# Minibinder mutants against the FdhE homolog

The target is the protein FdhE homolog from Betaproteobacteria.

Target sequence: MSLNPNQNISATDGVIPPSSDPIEVCQPQKAAVFADRARRFDTLAADHSLGEYLRFLGRVTRLQHECLQDHPEVPLPDADALARAAGYGMPPLPVGDWPRDPAWRAHLRRILTGLREGASPEVIAVLDALAKAADDELEKLADAVLANDYTVDNAGGLPLVAAALQVYWTHMAAAPALSGLKRLDVPNVCPCCGSLAVASVLRIGGEVANLRYLHCSVCNTEWNMVRAKCVSCGGLEKVSYRHIEGGSEAVRAECCESCHSYLKIAQQDKDPLVDPVADDLATLALDILVDEAGFERAGPNPLFIPGNAE

Starting binder, the first template: MKLDLENLTPAQREQLERFTRRFFPPFADAAAKAKTFEDLPPDFRPWIDGVGEPILKMVNPDGSLRED

Co-folded model of the target and the binder:
Amino acid sequence: MSLNPNQNISATDGVIPPSSDPIEVCQPQKAAVFADRARRFDTLAADHSLGEYLRFLGRVTRLQHECLQDHPEVPLPDADALARAAGYGMPPLPVGDWPRDPAWRAHLRRILTGLREGASPEVIAVLDALAKAADDELEKLADAVLANDYTVDNAGGLPLVAAALQVYWTHMAAAPALSGLKRLDVPNVCPCCGSLAVASVLRIGGEVANLRYLHCSVCNTEWNMVRAKCVSCGGLEKVSYRHIEGGSEAVRAECCESCHSYLKIAQQDKDPLVDPVADDLATLALDILVDEAGFERAGPNPLFIPGNAE
Amino acid sequence: MKLDLENLTPAQREQLERFTRRFFPPFADAAAKAKTFEDLPPDFRPWIDGVGEPILKMVNPDGSLRED
């Protein structure tokens, strides 16, 4: 016996696309995203020339994970705000306009405290400067990070400010109320928070060949973008790939010969444990190679590389 | 380990300055002027110490990138 739907069923009942359609927007998984990334940093650090640096970032990321698991409830867009954002094709949690809850400063303070043990005098000086900063000074640093504006005092502390902001935005982006987002008409910005991608991931698809997902540099949302297009300008012209011989087999720079931008692409079929943030920071030699070839990054990695191509 | 700025070739110096300008822009002018690690801004030192020497090892003394 089968339950046949009648022909008057709503679009939500009987016309849900087949499971073979790619998922357009993937929410970050709170229990996994920072835990997996911290583990990836530790794995990448083994026998790596940047090993001490990558292990330090693993410690930062483990503290991000702890903060995220303990994250308090914070304001989210209500249903009307989500509908308005969708109607205007805008992200519902825009990094430039969202009023920040003080919880992100609490995360920063927890990260600063957690990094002190074993830290060098130079690291301790950065930690102390941030710990002593007034709340309004911290909010100015948050504005600077999210605007990619590094003309502020304590610029060396900005990656730690970014780490705390990533916790805050990841918590909101993971909320059930933020499910069901669609890609924006501007395909190179995050549909959740409007930030640029840190890298692409080529993920193993179900019924279709591997799919390219852009990974948000702030909220860890991922969104699908067809592989034929340049991430930055959308052009279909000559795209070239570069890698470091003897380096990571899973990571390449995808370079656009039209606009001279690049973004790294981490290939899950070459290494199932790739993480777009960690593998980006483990492949800085590739950034040097493509910079010499005349290309500029299409998006930032806030944990290390504060600048953007502007 | 502290990055040894005093013994860089001109090509290695140029590569470090180019990398700093691209990837640590708030520190680019200071990095260009520094002669020793202690000349660097205190808030930049943790970052450049972690990546500076590995970056320089990718560059031959004549400025070309190393083969594998």

All structures are computed, and each outcome reflects an assessment of the predicted interface, not a measurement.

## 1. What does p.Phe23His do in helix 1?

The mutant is predicted to bind worse, so the template stays. Binder Phe23 rests against target Asp287, whereas histidine cannot be placed reliably. A more polar ring may suit this position poorly.

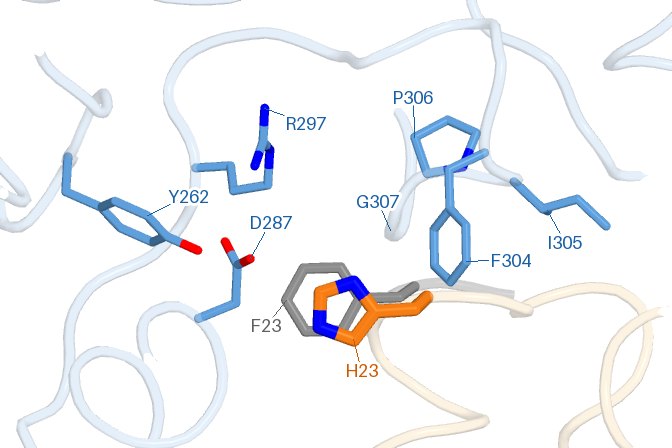
The p.Phe23His site, with the old side chain gray, the new one orange and target residues, including Asp287 and Phe304, blue. Throughout, dashed lines are the polar contacts of just the one model drawn; the text counts only contacts that most of the models share.

## 2. How does p.Ile55Phe fare in helix 3?

It is expected to enhance affinity, and the mutant becomes the template. Both side chains meet target Ile288. Elsewhere, binder Phe37, Asp43 and Trp47 gain contacts with target Glu122, Asn154 and Phe304, respectively, while binder Arg18 loses a hydrogen bond and Arg22 a salt bridge. The benefit may come from how the whole interface settles.

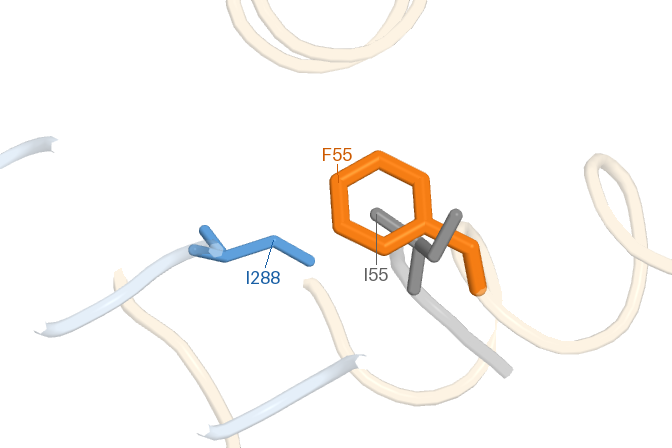
The p.Ile55Phe site beside target Ile288.

## 3. What follows from p.Phe19Tyr in helix 1?

This mutant is expected to be a far weaker binder and is dropped. Binder Phe19 lies against target Ile288, but the tyrosine's position is uncertain. Its added hydroxyl may be costly to bury beside a hydrocarbon side chain.

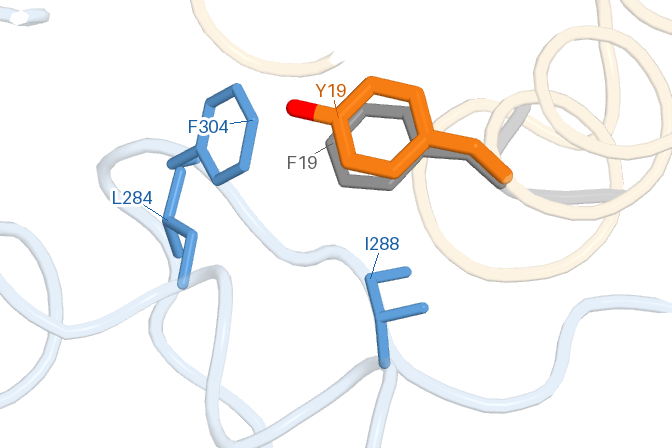
The p.Phe19Tyr site with target Leu284, Ile288 and Phe304.

## 4. How does p.Asp49Leu in helix 3 compare?

It is predicted to bind better and is carried forward. Binder Asp49 sits near target Glu122, pairing two negative charges. Leucine instead leans on that glutamate, and binder Pro25 gains contact with target Pro306. Relief of charge repulsion is a plausible cause.

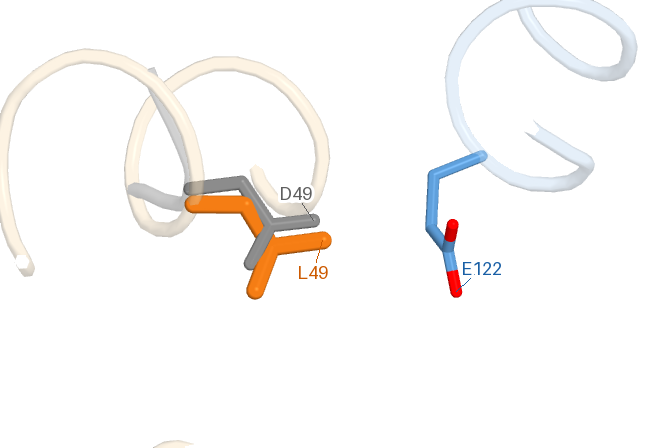
The p.Asp49Leu site beside target Glu122.

## 5. What happens with p.Val59Phe, in a loop?

Predicted binding is about the same, and the template keeps valine. Neither side chain holds a lasting contact with the target. Binder Phe19 loses its contact with target Ile288, without evident cost.

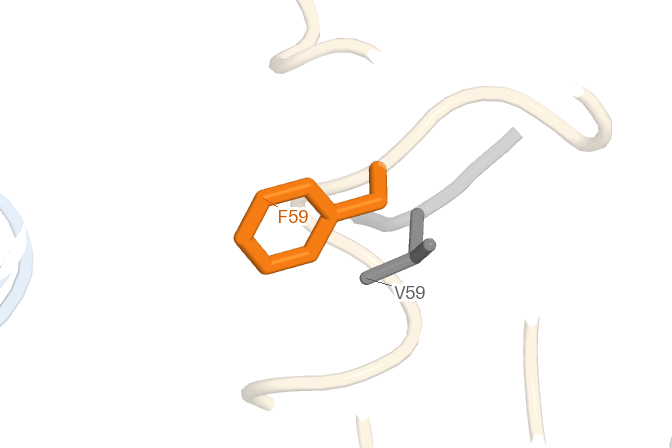
The p.Val59Phe site, with no target residue near enough to show.

## 6. What does p.Pro26Ala do in helix 2?

The mutant scores about level with the template, which stays. Binder Pro26 nestles against target Tyr150, Ala155 and Ile305, while alanine only grazes Tyr150, Thr151 and Ala155. The contacts do not explain why this looser fit is tolerated.

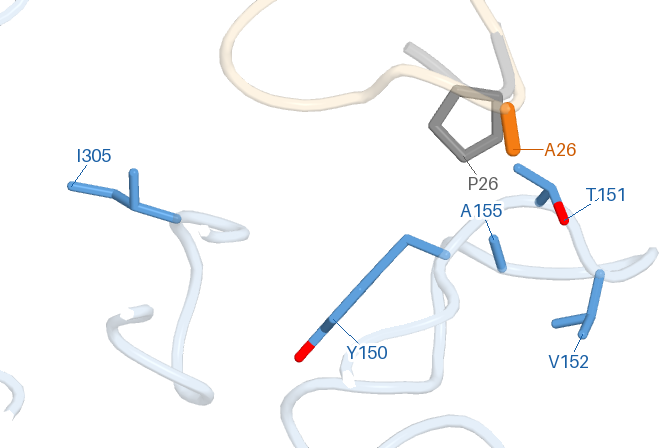
The p.Pro26Ala site with target Tyr150, Thr151, Ala155 and Ile305.

## 7. How does p.Pro46Ala fare in helix 3?

It is expected to reduce affinity sharply, so proline remains. Binder Pro46 fits against target Glu122, Val123 and Val126, and alanine no longer reaches Val126. Binder Phe27 also parts from target Ala155, while binder Asp43 loses its contact with target Asn154 and its hydrogen bond to Ala155. The proline ring may both cover the valines and position other binder residues.

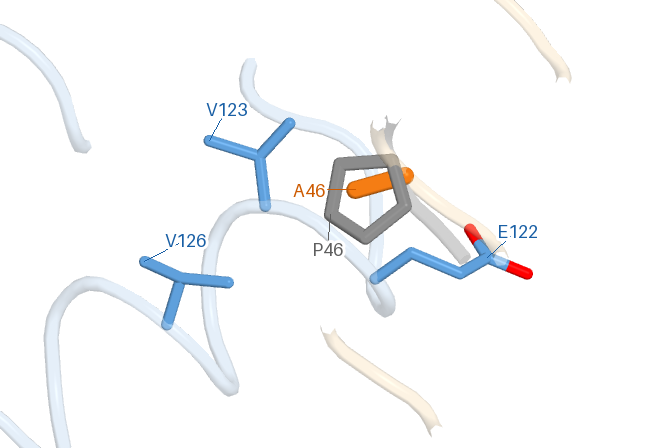
The p.Pro46Ala site with target Glu122, Val123 and Val126.

## 8. What follows from p.Leu49Arg in helix 3?

Expected affinity hardly changes, and leucine stays. Arginine replaces packing against target Glu122 with a salt bridge. However, binder Asp43 loses target Asn154, and binder Trp47 loses target Tyr53 and its hydrogen bond to Gly156. These changes may cancel, or simply avoiding a negative charge here may be what counts.

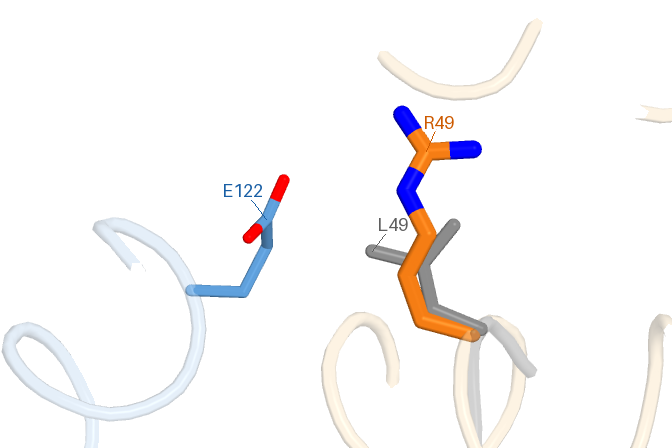
The p.Leu49Arg site beside target Glu122.

## 9. How does p.Phe55Leu in helix 3 compare?

It is predicted to bind about as well as the template, which retains phenylalanine. Leucine still meets target Ile288, although binder Phe24 loses target Ile305. An aromatic ring therefore seems unnecessary. Both residues lack the beta branch of the original isoleucine, which may help them fit this helix.

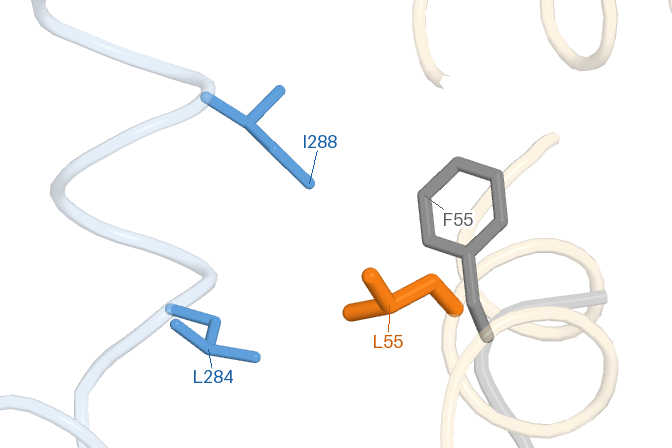
The p.Phe55Leu site with target Leu284 and Ile288.

## 10. What happens with p.Pro25Met in helix 2?

The prediction is essentially unchanged, so the mutation is set aside. Binder Pro25 lies along target Ile305, Pro306 and Gly307. Methionine, which has the amide hydrogen proline lacks, forms a backbone hydrogen bond with Pro306 and still touches Gly307. Lost packing, including that of binder Pro26 on target Ala155, may offset the bond.

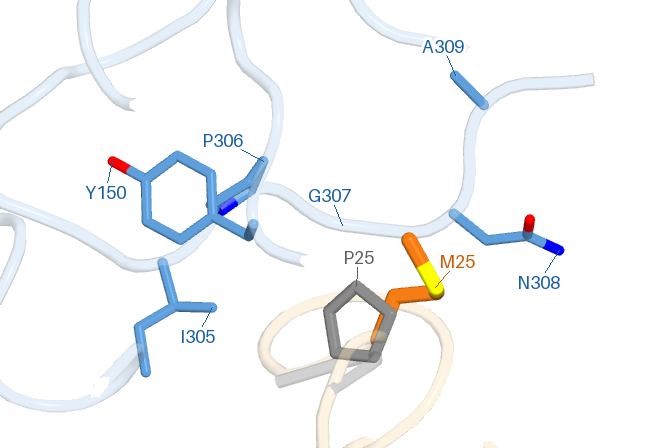
The p.Pro25Met site with target Ile305, Pro306 and Gly307.

## 11. What does p.Gly50Phe do in helix 3?

The mutant is expected to be a stronger binder and becomes the template. Binder Gly50, having no side chain, only brushes target Leu50 and Tyr53. Phenylalanine reaches target Glu52, Tyr53, Phe56 and Val123, probably filling vacant space against a largely hydrophobic, partly aromatic patch.

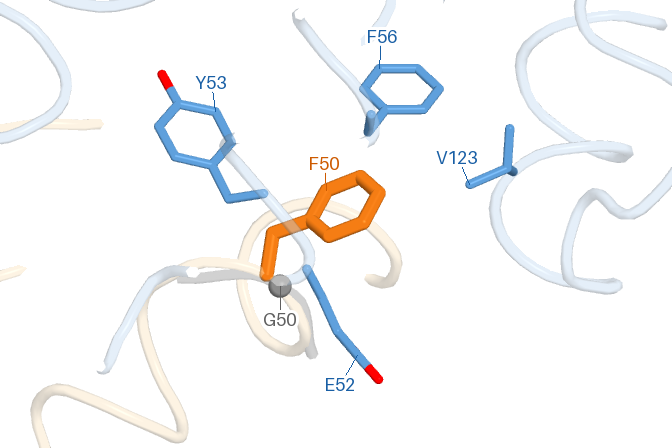
The p.Gly50Phe site with target Glu52, Tyr53, Phe56 and Val123.

## 12. How does p.Asp43Val fare in helix 3?

It scores far below the template and is discarded. Binder Asp43 touches target Asn154 and Gly156 and hydrogen-bonds to the backbone of Ala155 and Gly156. Valine keeps only the packing against Gly156. Its side chain cannot accept hydrogen bonds, which likely releases the hold on this target loop.

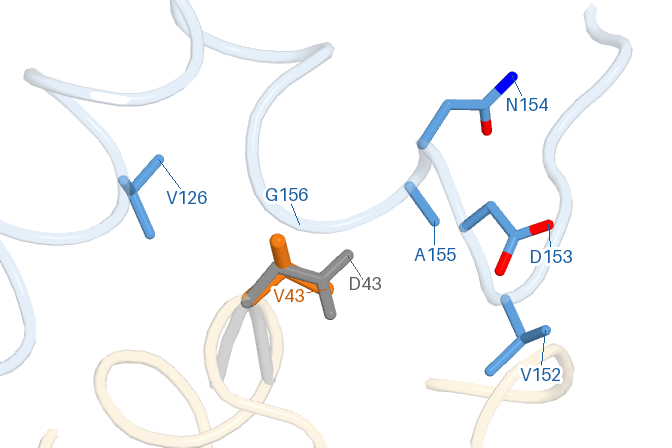
The p.Asp43Val site with target Asn154, Ala155 and Gly156.

## 13. What follows from p.Trp47Asn in helix 3?

Binding is predicted to worsen, so tryptophan stays. Binder Trp47 spans target Tyr53, Gly156 and Pro159 and hydrogen-bonds to the Gly156 backbone. Asparagine makes no persistent contact, and is presumably too short and polar to bridge these surfaces.

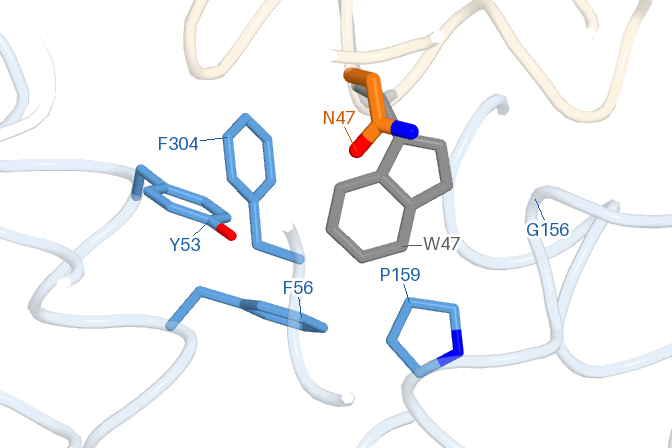
The p.Trp47Asn site with target Tyr53, Gly156 and Pro159.

## 14. How does p.Phe23Leu in helix 1 compare?

Similar affinity is expected, and the template stands. Binder Phe23 contacts target Asp287 and Ile288; leucine keeps both and adds target Leu284 and Phe304. Taken with the histidine mutant, this suggests that hydrophobic character matters more here than a ring.

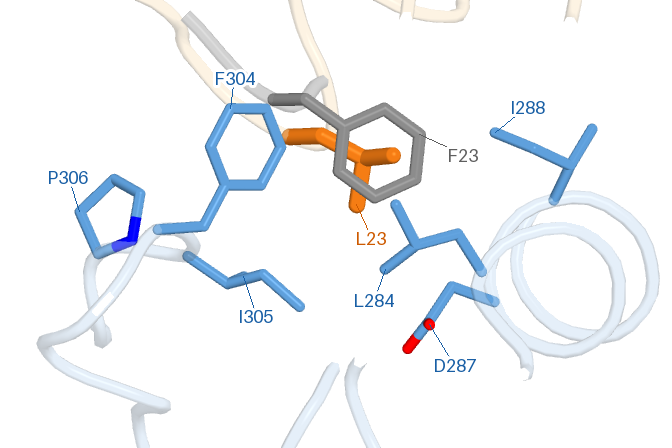
The p.Phe23Leu site with target Leu284, Asp287, Ile288 and Phe304.

## 15. What happens with p.Pro42Arg in helix 3?

The mutant scores on a par with the template and is not adopted. Binder Pro42 skims target Glu122 and Val126, and arginine skims only Val126, suggesting a peripheral position. A salt bridge gained between binder Arg18 and target Asp291 brings no apparent benefit.

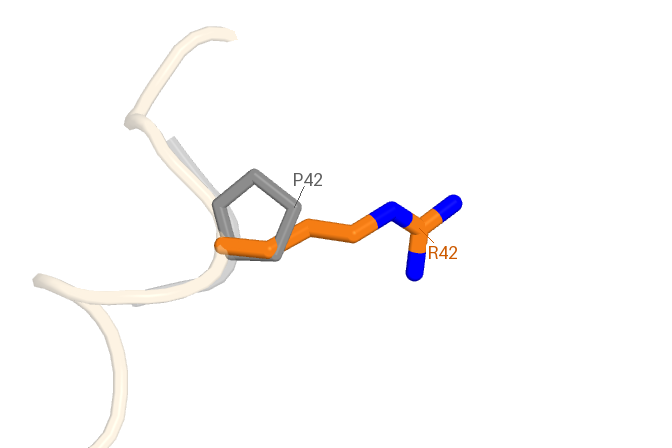
The p.Pro42Arg site, with no target residue near enough to show.

## 16. What does p.Val51Leu do in helix 3?

It leaves predicted binding much as it is, and valine remains. Both side chains contact target Tyr53, but leucine exchanges target Phe304 for Leu50. One hydrophobic contact appears to substitute for another.

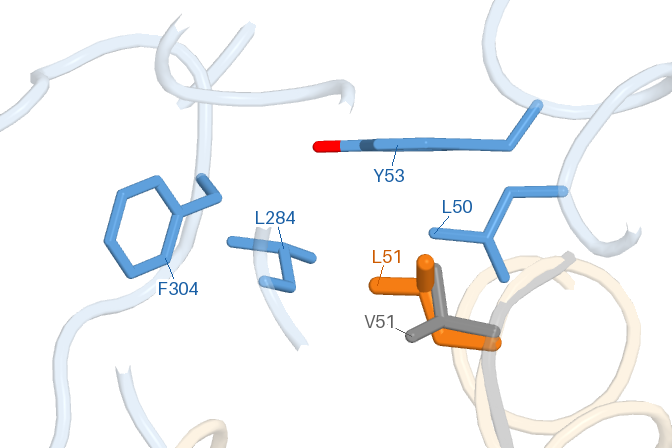
The p.Val51Leu site with target Leu50, Tyr53 and Phe304.

## What does this target want from a binder?

The best design carries p.Asp49Leu, p.Gly50Phe and p.Ile55Phe, and is predicted to bind far better than the starting binder.

Final sequence: MKLDLENLTPAQREQLERFTRRFFPPFADAAAKAKTFEDLPPDFRPWILFVGEPFLKMVNPDGSLRED

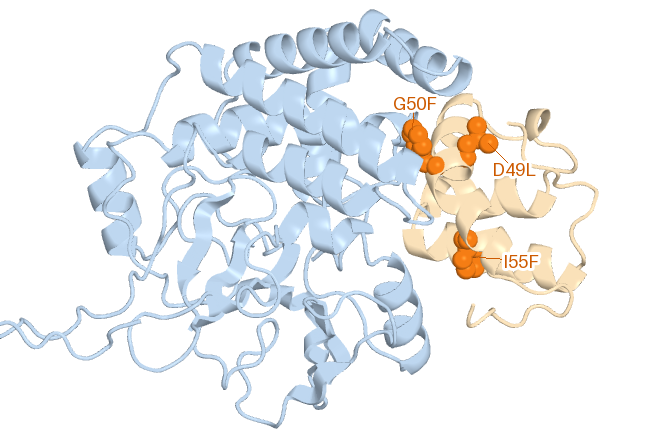
The final complex, with the target pale blue, the binder pale orange and side chains that differ from the start as orange spheres.

The predictions favor an interface centered on binder helix 3. There, Asp43 supplies hydrogen bonds to the target backbone at Ala155 and Gly156, and Pro46 covers target Val123 and Val126. The large aromatic side chains of binder Trp47 and Phe50 engage the surface around target Tyr53.

Near target Ile288, the predictions favor hydrophobic binder residues: phenylalanine at 19, and phenylalanine or leucine at 23 and 55. Opposite target Glu122, leucine and arginine serve about equally at binder position 49. Binder positions 25, 26, 42, 51 and 59 each tolerate the one alternative tried.

For predicted affinity, the binder choices to avoid are tyrosine at 19, histidine at 23, a negative charge at 49, isoleucine at 55, loss of hydrogen bonding at 43, and smaller residues at 46, 47 and 50.